The target was a DNA-binding response regulator from Streptomycetaceae, possibly just one domain of it: MQSATLHRVPHEGAAAPPAPQPAVGLLAPEEQRLLLLLADGLPLDAIARRLCTSSRTLRRRIRVLCDRIGVRTPLQAAVWAARRGLI

The starting binder was a nanobody of 118 residues: QVQLVESGGGLVQPGGSLRLSCAASGFTFSSYVFNWYRQVPGQGLEWVTSIQPDGRTNYADSVKGRFTVSRDNPKSTVSLQMNSLKPEDTGVYYCMATTGGPYSPDHWGQGTQVTVSS

Predicted complex (target, then binder):
């Protein structure tokens, strides 16, 4: 989304840069899907099957996501995302 | 009050280097996770890297080995050293601070432009 601003861009003064859309792009589509499946209560092995990956790879991806957002558990990551409207 | 101000963007040739800085004020710097995101032309935001309060880092695969994030808690700054820059690294780079709390707001800078072009 390169032009996310809803407002007109006036020419007086420097053109306002496009405002970031913080809710869009904070999670990659696969991370969003992962958190939605966790929020639906699926166990990790079922999520891994749905995403065509191993449970080991899935746990690693979850750990990196948790580190990135500052939480310690997948539940906290899902709550973090839900409160921000990302899932 | 709360402010994140990015700087250090510019025009650079492929293979070059830039160092971005994010100066923070108005909150307890040392308790926050800091992220760099970039908005690439024609695409949405892309996560680039994170640095935790304890200094642990994570990187997107597209930048591993080329970018290094660091933080200086006494000076309330986060830096992003970008080496071996490629045209696909072009974009607006944003600093973002989060505590991971479900009810705590995230804080965003206004962004700094990085252009990698011959």
């Amino acid at each position: 989304m390169q032009s996310a601003t809803l407002h007109r861009v006036p020419h007086e003064g420097a053109a306002a840069p496009p405002a970031p859309q913080p809710a869009v792009g904070l999670l990659a589509p696969e991370e969003q899907r992962l958190l939605l499946l966790l929020a639906d209560g699926l166990p990790l092995d079922a999520i891994a099957r749905r995403l065509c990956t191993s449970s080991r790879t899935l746990r690693r991806r979850i750990r990196v996501l948790c580190d990135r957002i500052g939480v310690r558990t997948p539940l906290q990551a899902a709550v973090w995302a839900a409160r921000r409207g990302l899932i | 009050q709360v402010q994140l101000v990015e700087s250090g963007g510019g025009l650079v040739q492929p293979g070059g280097s830039l160092r971005l800085s994010c100066a923070a004020s108005g909150f307890t710097f040392s308790s926050y996770v800091f992220n760099w995101y970039r908005q690439v032309p024609g695409q949405g935001l892309e996560w680039v890297t994170s640095i935790q309060p304890d200094g642990r880092t994570n990187y997107a695969d597209s930048v591993k080995g080329r970018f290094t994030v660091s933080r200086d808690n006494p000076k309330s700054t986060v830096s992003l050293q970008m080496n071996s820059l490629k045209p696909e690294d072009t974009g607006v780079y944003y600093c973002m601070a989060t505590t991971g709390g479900p009810y705590s707001p995230d804080h965003w800078g206004q962004g700094t432009q990085v252009t990698v072009s011959s």

The site centered on the target's helical stretches from Val64 to Ile69 and from Gln76 to Arg84, together with the loop around Leu26. The nanobody's CDR1 and CDR2 gathered around the target's Asp67 and Arg68, its CDR3 ran from Ile69 across to Arg83 and Arg84, and its framework met the loop. Numbering is sequential along each chain and follows no antibody scheme. All structures and effects described here are a model's predictions, plausible but untested by experiment. Each round mutated the parent sequence, meaning the best nanobody up to that point, and was compared with it.

The first round combined P102F and Y103D in CDR3. Pro102 had rested against the target's Val79 and Arg83, and Tyr103 against Arg83. The predicted effect was positive, and both mutations entered the parent sequence. Phe102 kept the proline's contacts and also reached the target's Gln76 and Trp80, while Asp103 formed a salt bridge with Arg83. A broader nonpolar surface and a complementary charge could each have helped, but their contributions could not be separated.

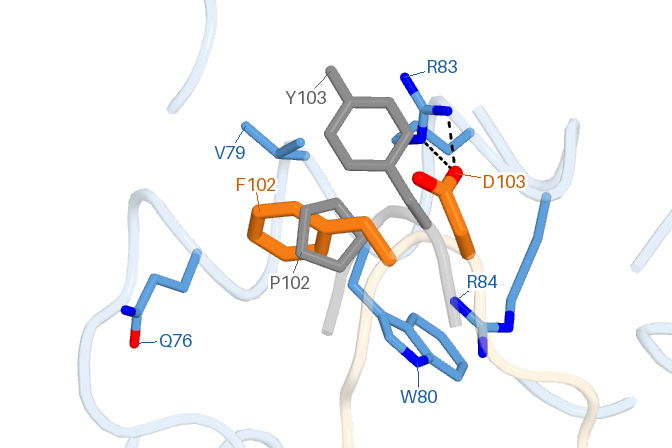
P102F and Y103D near Gln76, Val79, Trp80, Arg83 and Arg84, with old side chains in gray, new ones in orange and target residues in blue. Each close-up shows one of several predicted models, with close polar atoms joined by dashes; the text follows the consensus of the predictions, so the two can differ.

Next came R56Y in CDR2 with P105M in CDR3. Arg56 had made a salt bridge with the target's Asp67 while lying near the like-charged Arg63, and Pro105 had no lasting target contact. The pair brought a predicted loss and was dropped. Tyr56 only grazed Asp67, and Met105 found no partner. Elsewhere, the binder's Gly101 lost its backbone hydrogen bond to the target's Arg84, and Phe102 left Gln76 and Trp80. The missing salt bridge, a disturbed CDR3 or both may have been responsible.

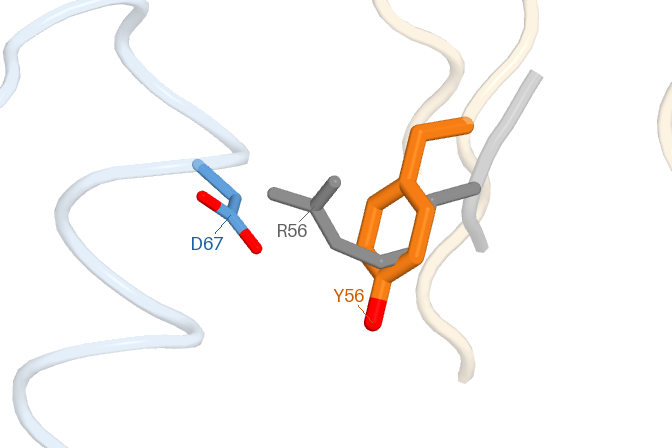
R56Y beside the target's Asp67.

S50T added a methyl group to a CDR2 serine that lay against the target's Arg68. It was predicted to be harmless but no improvement, so serine stayed. Thr50 held the same contact, while the binder's Gln52 gained a hydrogen bond to Asp67 and Val33 lost touch with Arg68. There seemed to be room for a slightly larger neutral residue.

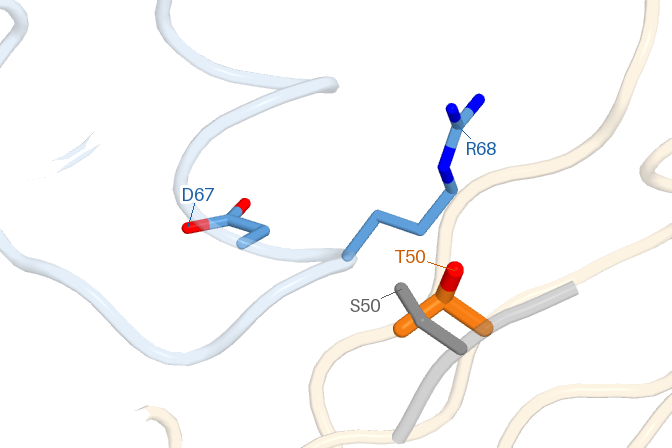
S50T with the target's Asp67 and Arg68.

N35R replaced a CDR1 asparagine that hydrogen-bonded to the backbone of the target's Arg68. The mutation was predicted to destabilize the complex severely and was discarded. The model could not place this variant reliably, so its contacts were unknown. A long, positive side chain probably fitted poorly where a compact amide had met the backbone of another arginine.

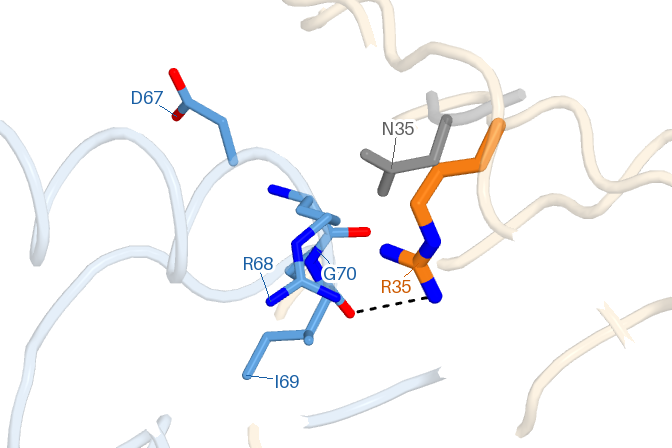
N35R near the target's Asp67, Arg68, Ile69 and Gly70.

The following round paired T98V and T99N in CDR3. Thr98 had leaned on the target's Ile69, and Thr99 had only brushed Ile69 and Gly70. The result was a predicted gain, and both were carried forward. Val98 touched Trp80 as well as Ile69, while Asn99 remained peripheral. Hydrogen bonds also appeared from the binder's Tyr37 to the backbone of the target's Leu26, and from the Phe102 backbone to Arg84. Trading a hydroxyl for a methyl plausibly suited the nonpolar neighbors of position 98, although neither mutation was tested alone.

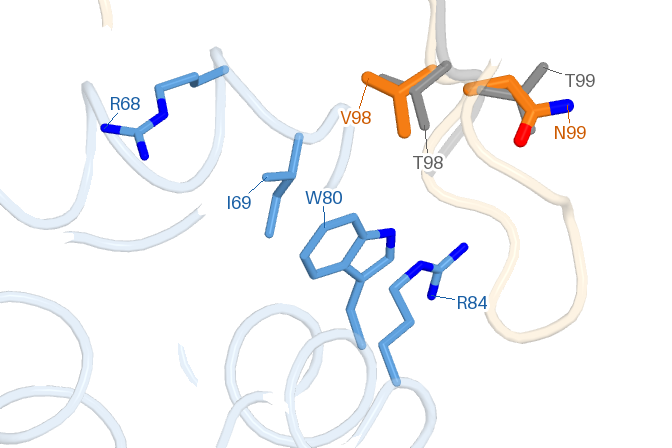
T98V and T99N with the target's Arg68, Ile69, Trp80 and Arg84.

In CDR2, N58R changed a residue that had contacted the target's Val64 and hydrogen-bonded to Asp67. The predicted effect was strongly negative, and the parent sequence kept asparagine. No trustworthy binding arrangement emerged. Although an arginine might have paired with Asp67, its bulk and the nearby positive charge of the target's Arg68 may have counted for more.

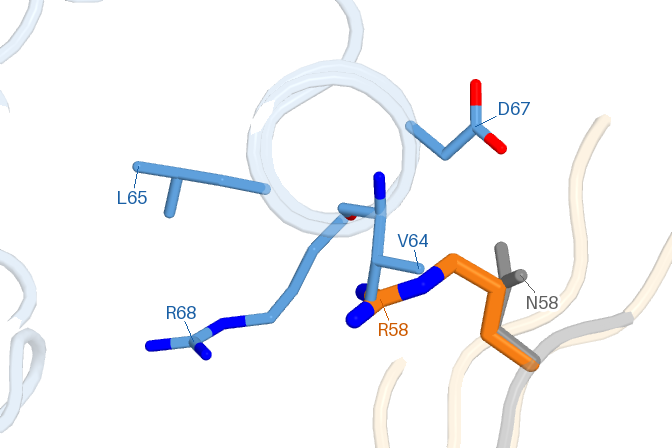
N58R, with the variant laid onto the earlier design's pose, near the target's Val64, Leu65, Asp67 and Arg68.

Q52N shortened a CDR2 side chain by one methylene. Gln52 had lain against the target's Asp67 and hydrogen-bonded to its backbone. This was computed to be favorable, and Asn52 joined the parent sequence. Asparagine made the same contacts, so these did not explain the gain. It may have held the same bond with less flexibility to give up.

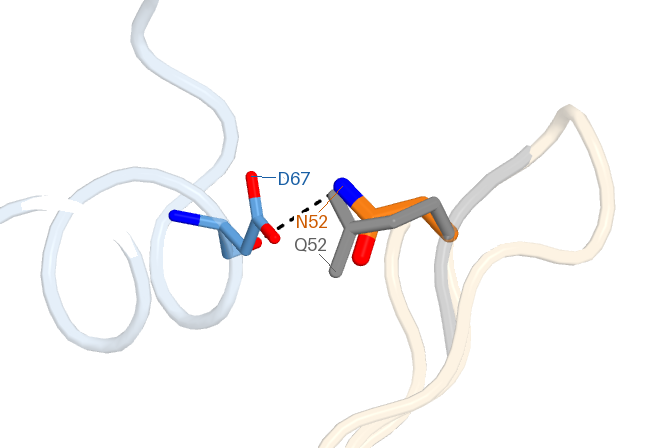
Q52N at the target's Asp67, with the old binder laid onto the new pose.

F102I and S104A were then made together in CDR3. In this parent sequence, Phe102 lay against the target's Arg83, and the backbone of Ser104 hydrogen-bonded to Arg84. The predicted effect was neutral, and neither was kept. Ile102 contacted Val79 and Arg83 and made a backbone hydrogen bond to Arg84, while Ala104 preserved the serine's backbone bond. Unless opposing effects canceled, another hydrophobic residue could serve at 102, and the hydroxyl at 104 was dispensable.

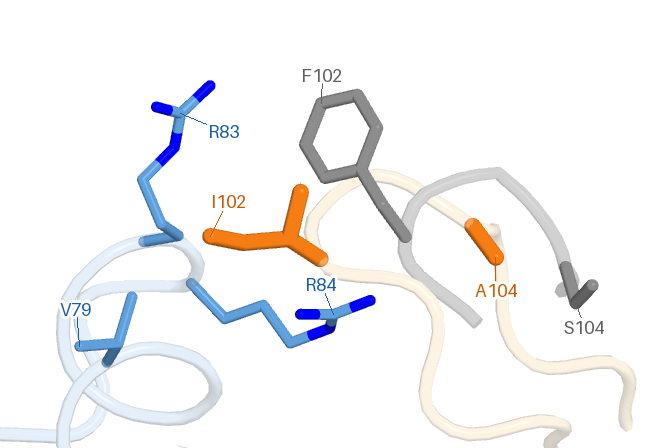
F102I and S104A beside the target's Val79, Arg83 and Arg84.

R56Y returned on its own, replacing the arginine that rested on the target's Asp67 and formed a salt bridge with it. It was predicted to be harmful and was set aside. Tyr56 merely skimmed Arg63 and Asp67, and the binder's Asn52 lost its hydrogen bond to the Asp67 backbone. Tested alone, the mutation suggested that the charge pair was worth keeping, even with the target's Arg63 nearby.

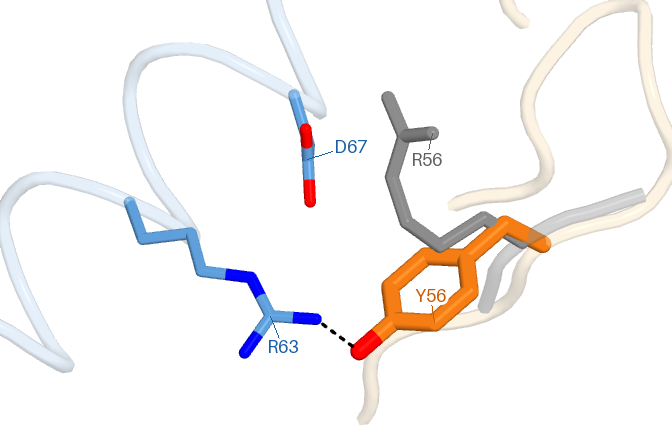
R56Y with the target's Arg63 and Asp67.

S50D put a negative charge where serine had touched the target's Arg68. A large predicted loss followed, and Ser50 was retained. Asp50 still touched Arg68 but formed no salt bridge, and the nanobody shifted on the target. Its Tyr37 and Asn52 lost their hydrogen bonds to the backbones of Leu26 and Asp67, and Val98 came away from Trp80. A carboxylate is costly to remove from water, and this one, close to the target's acidic Asp67, apparently gained too little in return.

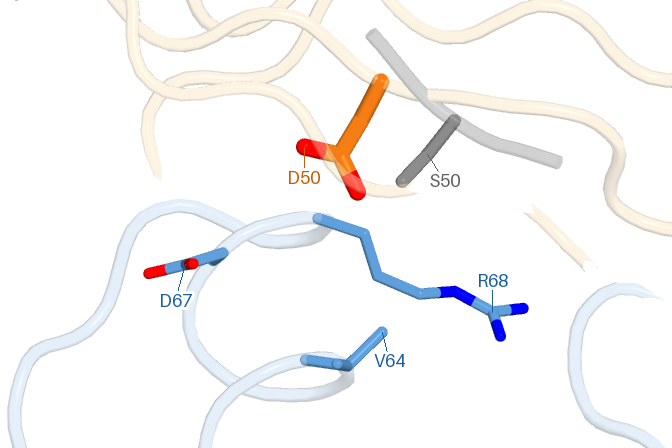
S50D among the target's Val64, Asp67 and Arg68.

S104G removed the side chain from the CDR3 residue whose backbone hydrogen-bonded to the target's Arg84. The mutation was predicted to stabilize the complex and became part of the parent sequence. Gly104 had only faint contact with Arg84, and the binder's Val98 and Phe102 lost contact with Trp80 and Arg83, respectively. These changes did not account for the gain. Glycine can adopt backbone angles that other residues find difficult, so it may have eased strain in the loop.

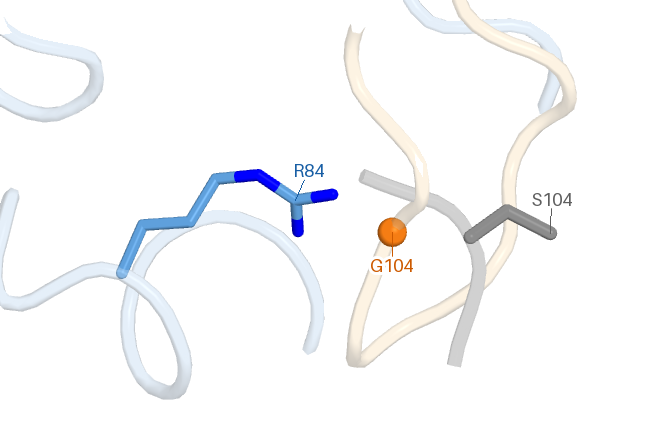
S104G next to the target's Arg84.

At the neighboring position, P105R replaced a proline that had no steady contact with the target. It was computed to be highly unfavorable and was not adopted. Arg105 made no steady contact either. The binder's Gly104 gained a backbone hydrogen bond to the target's Arg84, but Gly101 lost its own, and Phe102 left Gln76 and Trp80. The same losses had accompanied Met105, suggesting that the rigid proline shaped CDR3 for binding. Added positive charge may also have suited this arginine-rich surface poorly.

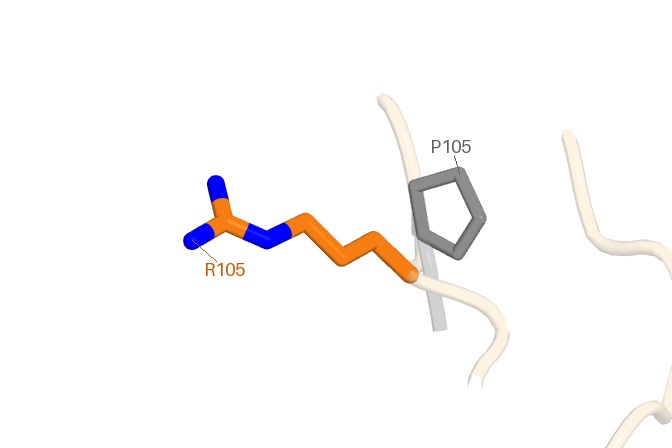
P105R, with no target residue close enough to be drawn.

Another round combined S50F and V98I, enlarging residues that touched the target's Arg68 and Ile69, respectively. The pair was predicted to be very harmful, and both were dropped. Phe50 reached Asp67 and Arg68, and Ile98 reached Ile69 and Trp80. However, the framework's Tyr37 lost its hydrogen bond to the target's Leu26, Leu45 left Gly25, and Trp47 left Val64. The binder's Arg56 also sat close to the target's Arg63. The extra bulk may have wedged the framework away, though neither mutation could be blamed individually.

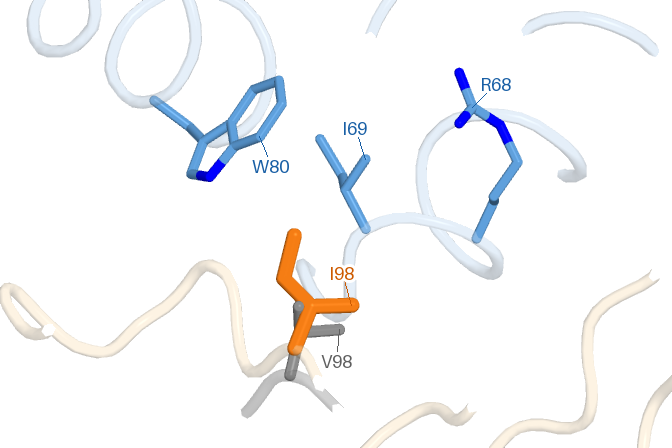
V98I with the target's Arg68, Ile69 and Trp80.

R56K and V98T altered the arginine paired with the target's Asp67 and the valine resting on Ile69. Together they were computed to make little difference, leaving the parent sequence unchanged. Lys56 kept the salt bridge, though near the target's Arg63, and Thr98 kept the Ile69 contact. The binder's Tyr37 lost its hydrogen bond to Leu26. Lysine thus seemed an adequate source of positive charge, and the result cautioned against crediting valine alone for the earlier gain at 98 and 99.

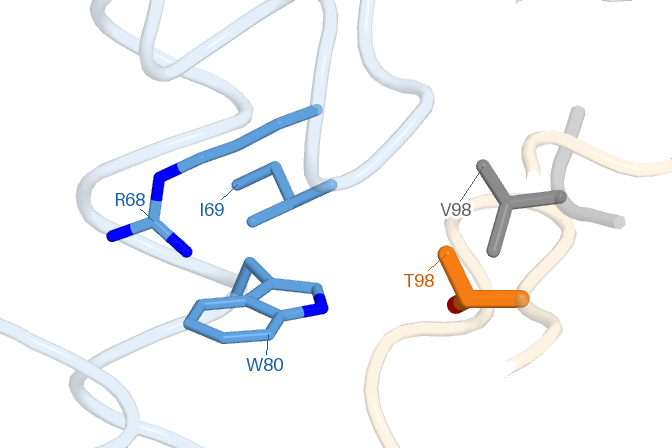
V98T near the target's Arg68, Ile69 and Trp80.

N58F was then paired with F102Y. Asn58 had touched the target's Val64 and hydrogen-bonded to Asp67, while Phe102 had covered Gln76, Val79 and Trp80 and bonded to Arg84 through its backbone. The predicted effect was sharply negative, and neither mutation was kept. The model found no dependable placement for the nanobody. The earlier N58R result made bulk at 58 a reasonable suspect, but the added hydroxyl at 102 could not be cleared.

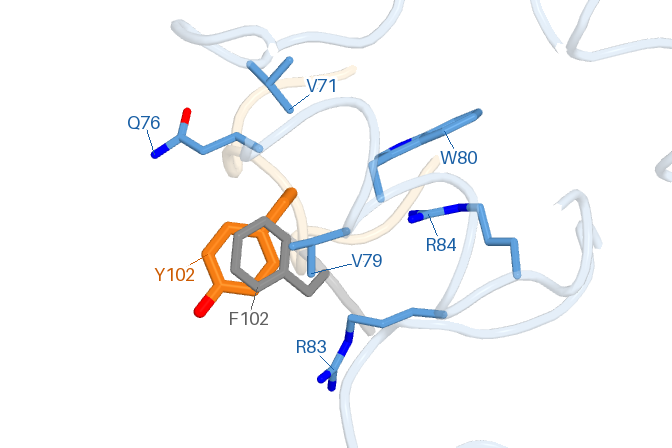
F102Y with the target's Val71, Gln76, Val79, Trp80, Arg83 and Arg84.

F102E exchanged that same ring, which lay across the target's Gln76, Val79 and Trp80, for a carboxylate. This gave a predicted loss, so phenylalanine remained. Glu102 made only glancing contact with Arg84, and the binder's Gly101 lost its backbone hydrogen bond to that residue. Despite the nearby arginines, the position appeared to be better used for covering a nonpolar patch than for supplying charge.

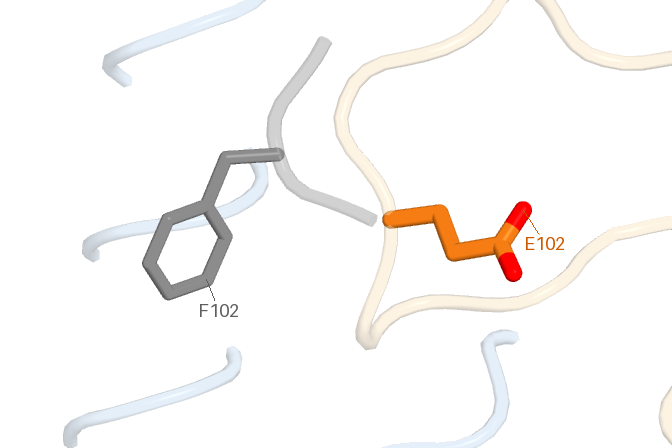
F102E, with the old binder laid onto the new pose and no target residue close enough to be drawn.

N52Q restored the original glutamine in place of the asparagine that touched the target's Asp67 and hydrogen-bonded to its backbone. The reversal was computed to be unfavorable and was discarded. Gln52 made the same contacts, but the binder's Arg56 no longer nestled against Asp67. The outcome agreed with the earlier preference for asparagine, although the structural reason remained uncertain.

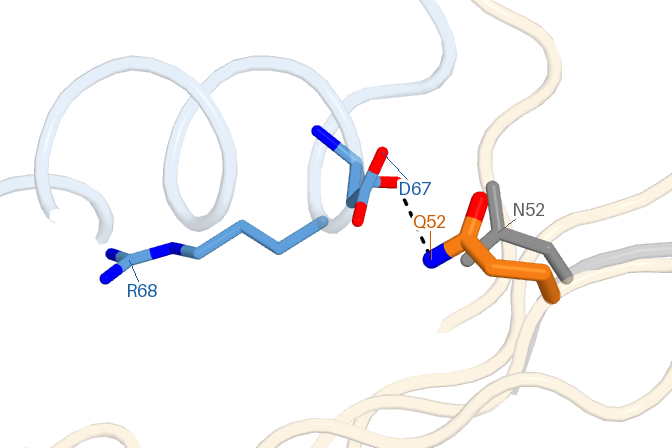
N52Q beside the target's Asp67 and Arg68.

V33H in CDR1 came with N99I in CDR3. Val33 had rested on the target's Arg68, and Asn99 had lightly touched Ile69 and Gly70. The combination was predicted to destabilize the complex greatly and was not carried forward. His33 hydrogen-bonded to the Asp67 backbone and contacted Gly70, while Ile99 had no lasting partner. The binder's Asn35 and Asn52 gained contacts with Arg68 and Asp67, but Tyr37 lost its hydrogen bonds to Leu26 and Arg68, Ser50 left Arg68, and Arg56 lay near the target's Arg63. Disturbance around Arg68 probably outweighed the new contacts, with each mutation's share unknown.

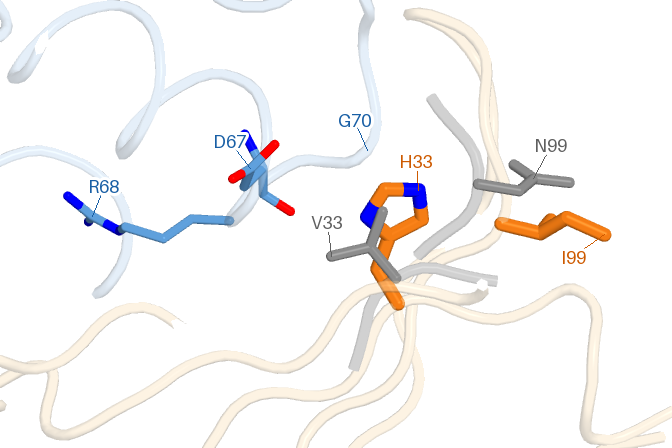
V33H and N99I with the target's Asp67, Arg68 and Gly70.

N52R placed a long, positive side chain where asparagine had contacted the target's Asp67 and bonded to its backbone. There was no clear predicted gain or loss, and Asn52 stayed. Arg52 traded the backbone bond for a salt bridge with Asp67, while the binder's Arg56 lost its close fit against that residue. The new charge pair may have offset those losses. Since arginine did about as well as asparagine, length alone could not explain the preferences at this position.

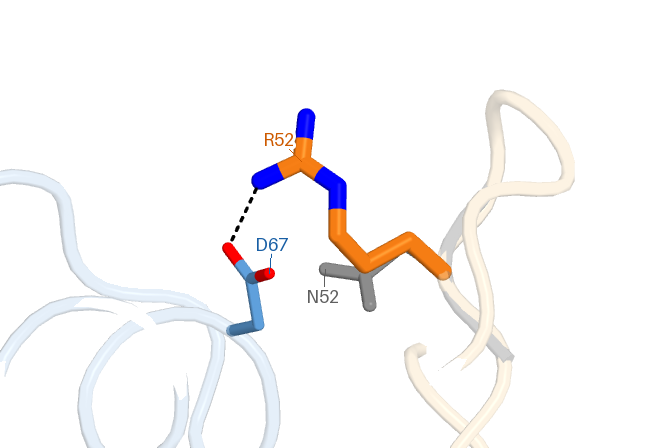
N52R at the target's Asp67.

The best design overall carried Q52N, T98V, T99N, P102F, Y103D and S104G. It showed a large predicted gain over the starting nanobody, and the model was confident in its interface.

Its sequence was: QVQLVESGGGLVQPGGSLRLSCAASGFTFSSYVFNWYRQVPGQGLEWVTSINPDGRTNYADSVKGRFTVSRDNPKSTVSLQMNSLKPEDTGVYYCMAVNGGFDGPDHWGQGTQVTVSS

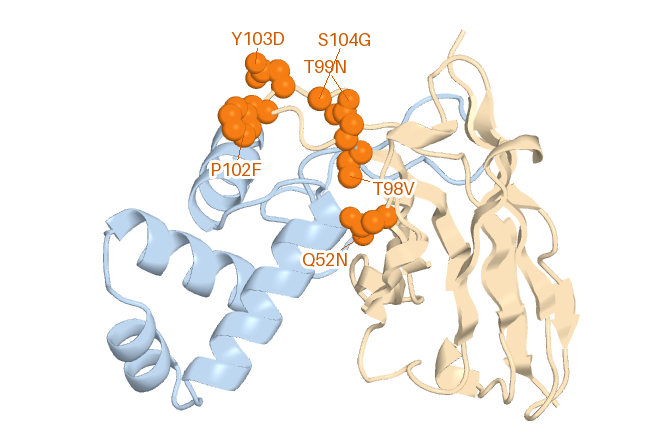
The whole final complex, with the target in pale blue, the binder in pale orange and the side chains that differ from the start as orange spheres.

Around the target's Asp67 and Arg68, the predictions favored a close fit from mostly compact, neutral binder residues: Val33, Asn35, serine or threonine at 50, Asn52 and Asn58. They also favored a positive residue at 56 to pair with Asp67, and tolerated arginine at 52. The framework's Tyr37 and Trp47 completed the surroundings of Arg68, while Tyr37, Leu45, Tyr94 and Trp108 held the target's loop between Pro18 and Leu26.

In CDR3, the predictions favored valine or threonine at 98 against the target's Ile69, and a hydrophobic residue at 102 near Val79 and Trp80. The best design met the target's Arg83 and Arg84 with aspartates at 103 and 106, and used Gly100, Gly101 and Phe102 for backbone hydrogen bonds. Glycine at 104 and proline at 105 were preferred, probably for the loop shape they allowed. The predictions argued against arginine at 35 or 105, large residues at 58, aspartate and possibly bulk at 50, tyrosine at 56 and glutamate at 102. Although the target's surface was rich in arginine, added negative charge looked useful only where it could form a salt bridge without disrupting the surrounding fit.